Substitutions in a minibinder against the RimI acetylase

The target was the ribosomal protein S18 acetylase RimI from Verrucomicrobiota, and the sequence used may be one domain of the protein. The site ran across a helical stretch near its N-terminus and the neighboring strands and loops, mixing hydrophobic and charged side chains.

Target sequence: MIFREMTPADVPMTFLVRTAAKEHPFSLEDLARFGITVESCVRAMATTNKGWVCEINGIVIGFAVGIRSTGEMWVIAVLPEFEGRGIGQKLLTLTQDWLWSQGCETLWLTTSPRPTRAFHLYSKLGWRDSGRRESNGDIRMELPKPL

Starting binder, 94 residues: EEDERFRAKLDDDDTPDDDPNGGDGHHPKHVDELIKVLQKFLDVIDRDPDAFIELVRDAKEDDDDDDEVEQEIENFLKFLRRYARIYERRKRRR

Folding the sequences together gives this model.
């Protein structure tokens, strides 16, 4: 099991991972319809985004991406077959540390308002509900840089 | 401009289990989980093969790269088939 920085070559497999992930059953066609493409993701990686992958034998089983211009934890996904193994926590921590090293002070993410396992993980790592709600009902969580 | 942000929820409950020796007495190889992942990836591709072809084409960035797109698809399918052989071998041993 290897944790490493995402490269542009990893981006196609992240589309398979996110499409196969537990809670967001968007097809590849759905992503294309939304304008989420390999090209747009690779272009973002050249400017504001950085990601991390967890792989086993060359198969990406989880990944995370942050946006340094805003301090956003943009996307994180772990395949259900590998949940409950600390993979999500490690991917999240790697991305948080990078965002802080880039000069971000308070990180943010949006997540389901229901008390999910993801919400528990975010809370455990110090993320707090900001009190703001997105129009779709998602909550905005924030994480200040440690002292 | 984008982006349907994909927020697959983490369901990790703080288990620090990077220990490859595991507590269940099995060889720590993740083969069962990887086989299931391969089947899910194949199901995703089979549901929308044209979108998968376009995804690989976008990775090549050039509309003159049709042969490279086909080669990349073939390489990826060869990779998935290699893991499918592991699945077949495991079924025979068990």
């Amino acid at each position: 099991m290897i944790f490493r920085e995402m490269t542009p070559a990893d981006v196609p497999m992240t589309f398979l991972v996110r499409t196969a992930a537990k809670e967001h059953p968007f097809s590849l066609e759905d992503l294309a319809r939304f304008g989420i493409t390999v090209e747009s993701c690779v272009r973002a990686m050249a400017t504001t985004n950085k990601g991390w992958v967890c792989e086993i034998n060359g198969i990406v089983i989880g990944f995370a991406v942050g946006i340094r211009s805003t301090g956003e934890m943009w996307v994180i996904a772990v395949l259900p077959e590998f949940e409950g193994r600390g993979i999500g926590q490690k991917l999240l921590t790697l991305t948080q540390d990078w965002l802080w090293s880039q000069g971000c002070e308070t990180l943010w993410l949006t997540t389901s308002p229901r008390p999910t396992r993801a919400f528990h993980l975010y809370s455990k790592l110090g993320w707090r509900d900001s009190g703001r709600r997105e129009s779709n009902g998602d909550i905005r969580m924030e994480l200040p840089k440690p002292l | 401009e984008e982006d349907e942000r994909f927020r697959a929820k983490l369901d990790d409950d703080d288990t620090p289990d990077d220990d490859p020796n595991g507590g269940d007495g099995h060889h720590p190889k993740h083969v069962d989980e990887l086989i299931k992942v391969l089947q899910k990836f194949l199901d995703v591709i089979d549901r929308d093969p044209d979108a998968f072809i376009e995804l690989v084409r976008d990775a090549k960035e050039d509309d003159d790269d049709d042969d490279e797109v086909e080669q990349e698809i073939e390489n990826f399918l060869k990779f998935l088939r290699r893991y499918a052989r592991i699945y077949e071998r495991r079924k025979r041993r068990r």

All structures and binding outcomes here came from a model, and none was measured. Each design was compared with its parent, the best design up to that point. Substitutions always refer to the binder.

1. R5A, V44T and K60R together weakened predicted binding relative to the parent. Binder Val44, in helix 1, had packed against target Leu16, Thr19, Ala20 and Leu28, while loop residues Arg5 and Lys60 had no steady contacts. The variant could not be placed reliably. A hydroxyl in that mostly nonpolar patch was a plausible cause, but this design could not separate the three substitutions.

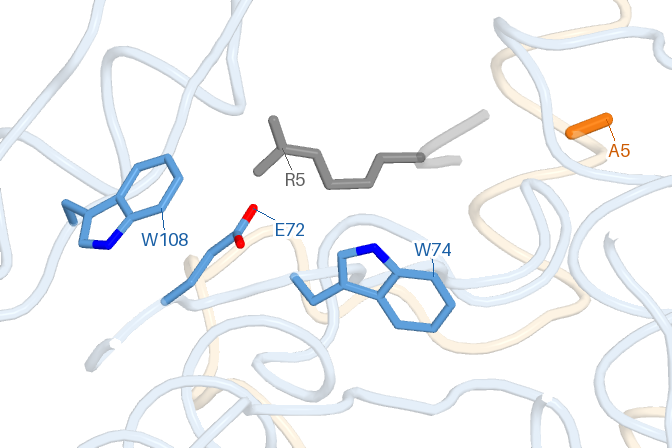
R5A laid onto the parent's pose near target Glu72, Trp74 and Trp108, with the old side chain gray, the new one orange and target residues blue. These views use one predicted model apiece and draw its polar contacts as dashes; the text counts only contacts that most of the models share.

2. The predicted consequence of Y83Q was stronger binding. In helix 3, Tyr83 had packed on target Ile59 and hydrogen-bonded to the backbone of Asn57. Glutamine kept only the packing, but the pose shifted: binder Phe6 reached target Phe26 and Ile36, and binder Asp11 formed a salt bridge with Arg117. The gain may have come from that repositioning. This design became the parent.

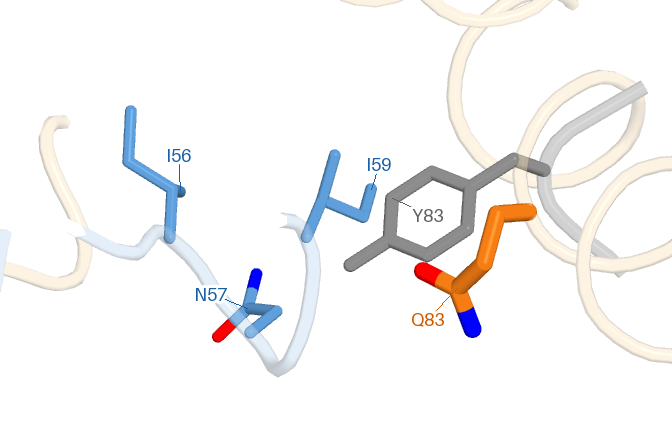
Y83Q with target Ile56, Asn57 and Ile59.

3. Consider V37I, which made modelled binding far worse. Val37, in helix 1, had sat against target Leu79, Glu81 and Phe82, and with isoleucine no dependable pose emerged. Both side chains are hydrophobic and beta-branched, so the likeliest reading was that there was no room for another carbon.

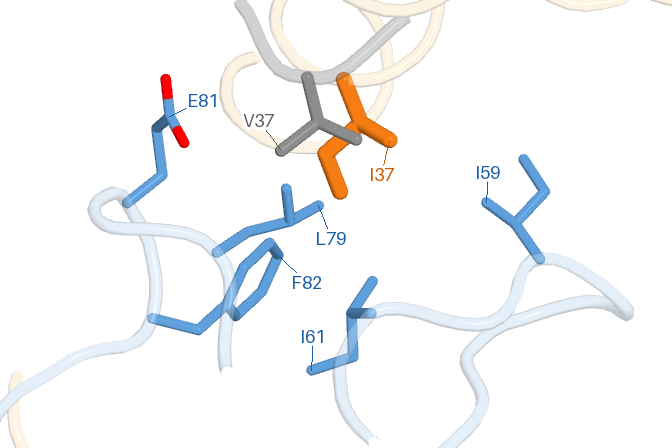
V37I with target Ile59, Ile61, Leu79, Glu81 and Phe82.

4. After V37I, V44T and K60R, the binder showed a large loss in predicted affinity. Val37 had touched target Leu79, Glu81 and Phe82, Val44 had touched Leu16 and Leu28, and Lys60 had no lasting partner. The model again failed to settle on a pose. V37I had done as much alone, so this said little about the other two.

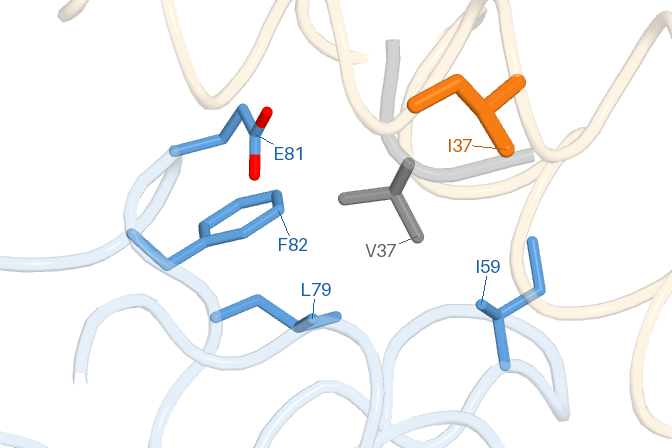
V37I laid onto the parent's pose, with target Ile59, Leu79, Glu81 and Phe82.

5. With V44T alone, the binder's computed hold on the target was much looser. Val44 had packed on target Leu16 and Leu28, and the variant had no trustworthy pose. Threonine is nearly the same shape as valine, which pointed to polarity: a hydroxyl between two leucines would shed water without finding a good hydrogen-bond partner.

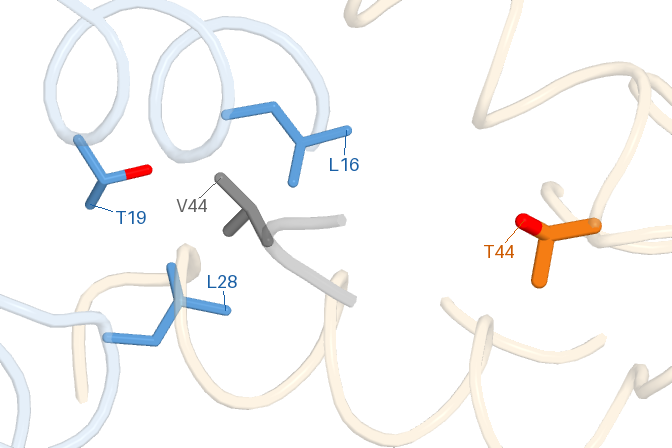
V44T laid onto the parent's pose, with target Leu16, Thr19 and Leu28.

6. The L55Y variant was predicted to bind far more weakly than the parent. Leu55, in helix 2, had packed against target Pro12, Phe15 and Val38. With tyrosine the binder could not be placed with confidence, suggesting that a rigid, polar-tipped ring fitted this nonpolar spot poorly.

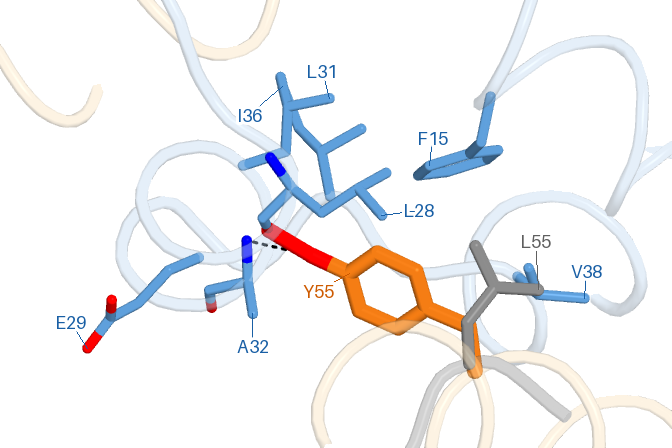
L55Y with target Phe15, Leu28, Glu29, Leu31, Ala32, Ile36 and Val38.

7. D58N, A59G and F76M together greatly improved predicted binding. In the loop after helix 2, Asp58 had lain near the like-charged target Glu39, whereas neutral Asn58 packed on Thr37. Ala59 had packed on target Val38, while Gly59 only grazed Glu39. In helix 3, Phe76 had touched target Met13 and Leu16, and Met76 touched Pro12 and Met13.

Elsewhere, binder Leu10 gained target Tyr122, binder Phe41 gained Ala20, and the Arg117 salt bridge passed from Asp11 to Asp12. Binder Ala51 and Leu55 lost their packing on Leu28 and Val38, respectively. Less charge repulsion and a more flexible side chain at 76 could both have helped, though this design could not divide the credit. All three substitutions were carried forward.

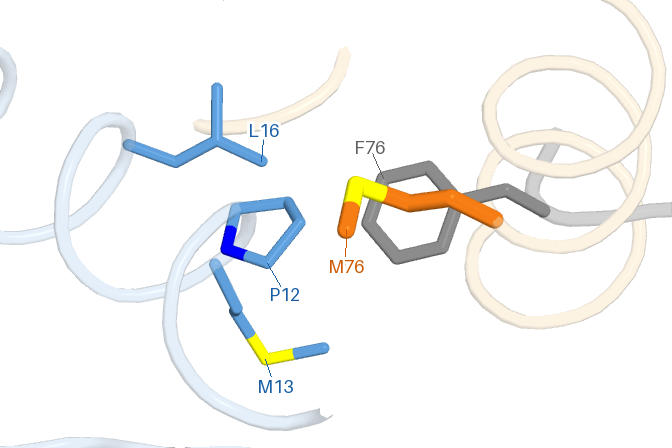
F76M with target Pro12, Met13 and Leu16.

8. F52Y resulted in stronger modelled binding. The helix 2 ring packed on target Leu16 and Leu28 both before and after. Binder Ala51 regained Leu28 and Met76 picked up Leu16, although the salt bridges from binder Asp12 and Asp14 to target Arg117 and Lys124 disappeared. Better seating around the two leucines may have outweighed those losses, but the hydroxyl itself had no evident target partner. This became the parent.

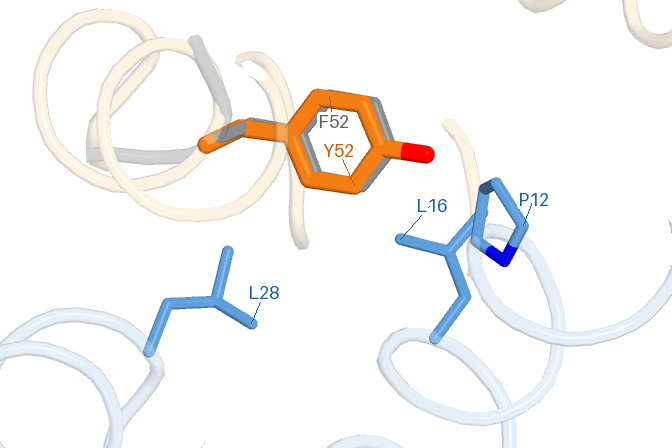
F52Y with target Pro12, Leu16 and Leu28.

9. Take T15S, which left predicted binding about the same. Thr15, in the long N-terminal loop, had only brushed target Arg85 and Gly86, and serine brushed Gly84 and Arg85. The pose shifted, adding hydrogen bonds from binder His30 and Tyr52 and costing Leu10 its contact with target Tyr122. So peripheral a methyl group apparently mattered little, and the parent was kept.

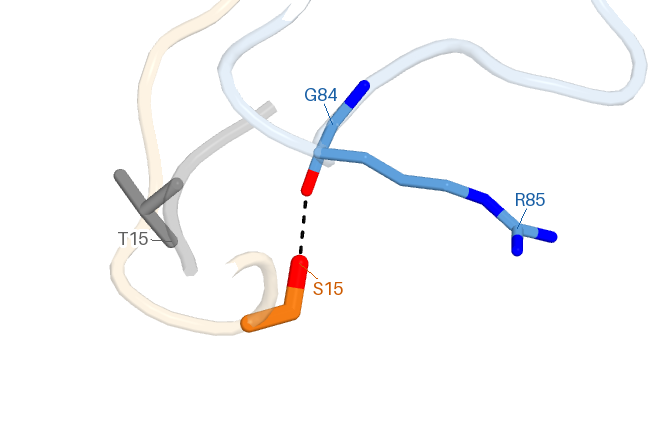
T15S with target Gly84 and Arg85, the old binder laid onto the new pose.

10. After L34Y, computed affinity fell far below the parent's. Leu34, in helix 1, had packed on target Ile56, Ile59 and Phe82. Tyrosine kept both isoleucines and hydrogen-bonded to the backbone of Ile56 and Asn57, but it lost Phe82, and binder Gln83 came away from Ile59. The new hydrogen bonds seemed a poor trade for leucine's fit in this hydrophobic cluster.

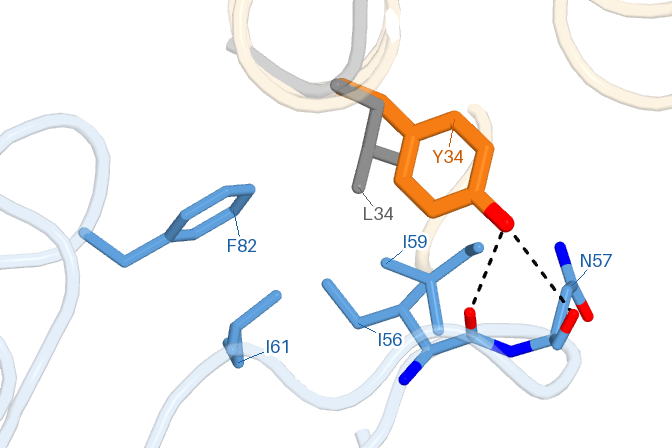
L34Y with target Ile56, Asn57, Ile59, Ile61 and Phe82.

11. L55H made the predicted grip much looser. Leu55 by now packed on target Phe15, Leu28, Leu31, Ala32 and Thr37, with a backbone hydrogen bond to Val38. Histidine kept all of these and added hydrogen bonds to the backbone of Leu28 and Ile36, while binder Ala51 lost Leu28. The contacts alone did not explain so large a drop. Together with L55Y, it suggested that a polar ring was costly in this pocket.

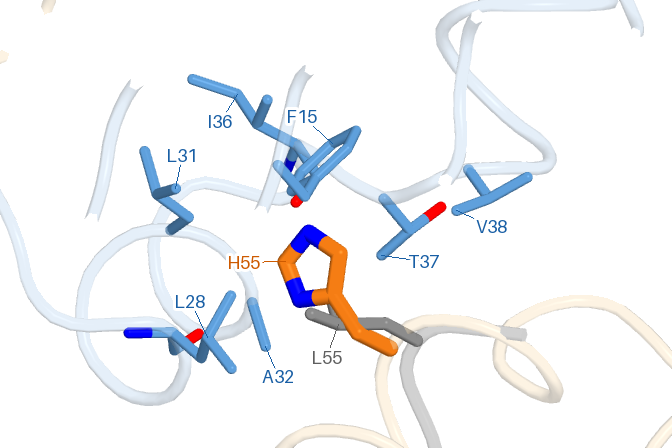
L55H with target Phe15, Leu28, Leu31, Ala32, Ile36, Thr37 and Val38.

12. The M76F variant, which restored the starting residue, bound far more weakly in the model. Met76 had spanned target Pro12, Met13 and Leu16, and phenylalanine missed Pro12. Binder Tyr52 gained a hydrogen bond to the Pro12 backbone, but Leu10 lost target Tyr122 and Phe41 lost Ala20. This reversal isolated the value of methionine in the current parent, perhaps because its flexible chain followed the target helix better than a ring.

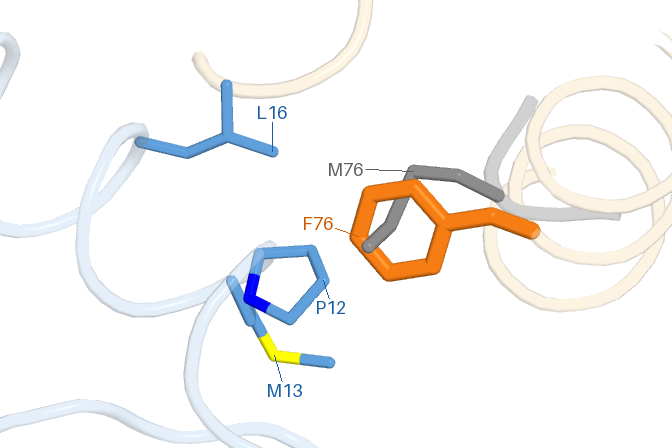
M76F with target Pro12, Met13 and Leu16.

13. E1G, D12R and K40R left predicted binding essentially unchanged. Position 1 had no steady contact either way, and loop position 12 went from none to grazing target Lys22, Arg117 and Leu121. In helix 1, Arg40 preserved Lys40's packing on target Ala20 and salt bridge with Glu81, and added Pro80. Binder Leu10 lost Tyr122. Keeping the positive charge at 40 was probably sufficient, and the parent stayed.

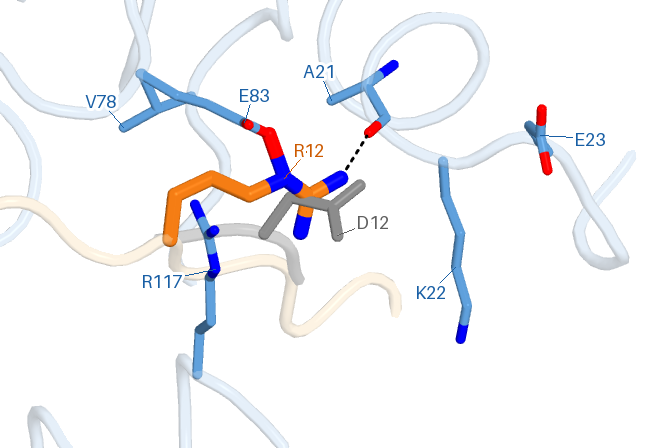
D12R with target Ala21, Lys22, Glu23, Val78, Glu83 and Arg117.

14. The predicted consequence of D3S, L34Q and F41I was much weaker binding. Loop residue Asp3 had merely skimmed target Phe34. In helix 1, however, Leu34 had packed on target Ile56, Ile59 and Phe82, and Phe41 had covered Met13, Leu16, Val17, Ala20 and Leu79. No reliable pose remained. Making 34 polar or shrinking 41 could each have undermined the hydrophobic center, but neither substitution was tested alone.

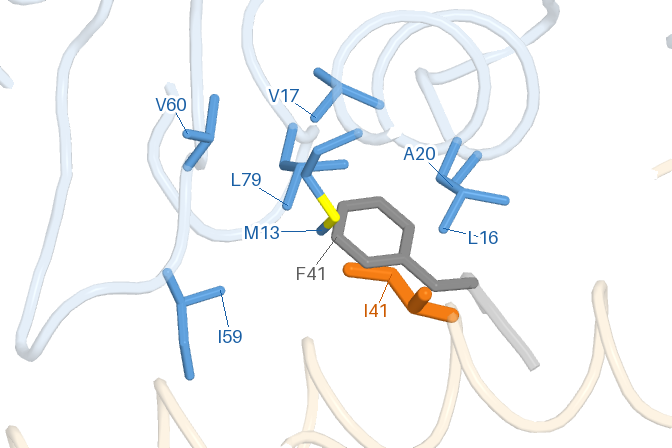
F41I with target Met13, Leu16, Val17, Ala20, Ile59, Val60 and Leu79.

15. Consider D14Q, which left modelled binding roughly where it was. Loop residue Asp14 had rested on target Gly84, while glutamine packed on Gly88 and hydrogen-bonded to its backbone. This looked like an even exchange of peripheral contacts, and it was not carried forward.

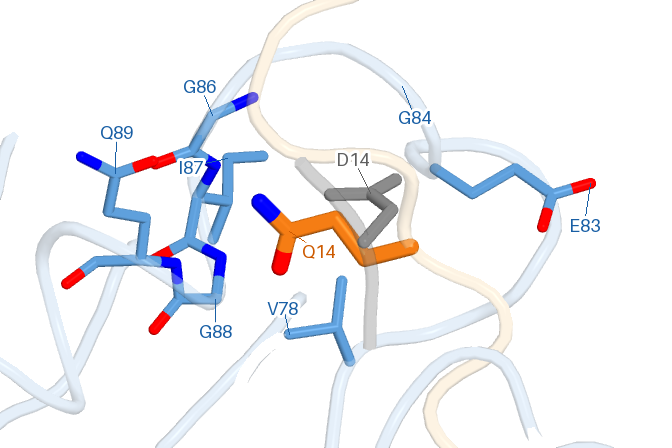
D14Q with target Val78, Glu83, Gly84, Gly86, Ile87, Gly88 and Gln89.

16. After R5S, predicted affinity was on a par with the parent's. Loop residue Arg5 had packed on target Phe34, and serine only brushed Phe26. Binder Phe6 took over the Phe34 contact and Asp13 reached target Arg117, which may have compensated. The parent was retained.

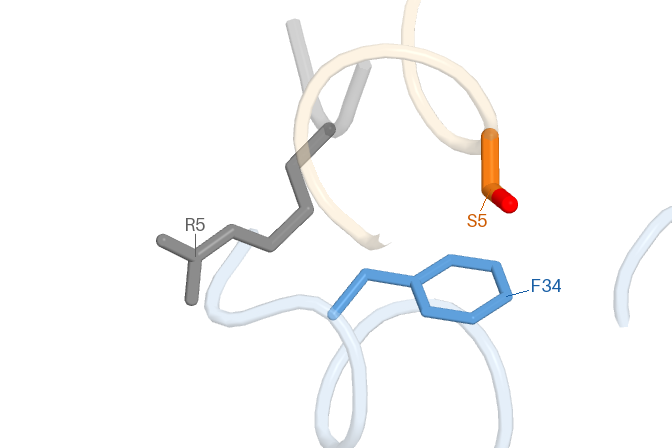
R5S with target Phe34, the old binder laid onto the new pose.

The best design overall was design 8, carrying F52Y, D58N, A59G, F76M and Y83Q. It was predicted to bind far better than the start, with a confidently modelled interface.

Final sequence: EEDERFRAKLDDDDTPDDDPNGGDGHHPKHVDELIKVLQKFLDVIDRDPDAYIELVRNGKEDDDDDDEVEQEIENMLKFLRRQARIYERRKRRR

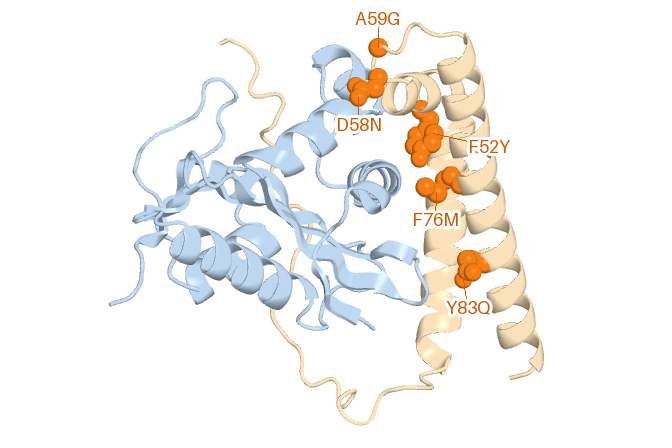
The final complex, with the target pale blue, the binder pale orange and side chains that differ from the start as orange spheres.

For this target, the predictions favored closely fitted hydrophobic side chains on the binder's helices. Helix 1 did best with leucine at 34 against target Ile56, Ile59 and Phe82, valine at 37 against Leu79 and Phe82, and valine at 44 against Leu16 and Leu28. Phe41 lay at the center of that face, though it was never varied alone. Helix 2 favored tyrosine at 52 beside target Leu16 and Leu28, and leucine at 55 in the pocket by Phe15. Helix 3 favored methionine at 76 along target Pro12, Met13 and Leu16, and glutamine over tyrosine at 83.

At the edges, lysine or arginine at 40 could pair with target Glu81. Neutral Asn58 near target Glu39 and the adjacent Gly59 were supported only as part of a group. Substitutions in the N-terminal loop offered no predicted gain. The things to avoid were extra bulk at 37, a hydroxyl at 44, phenylalanine at 76, and polar rings at 34 or 55, even when those rings made new hydrogen bonds.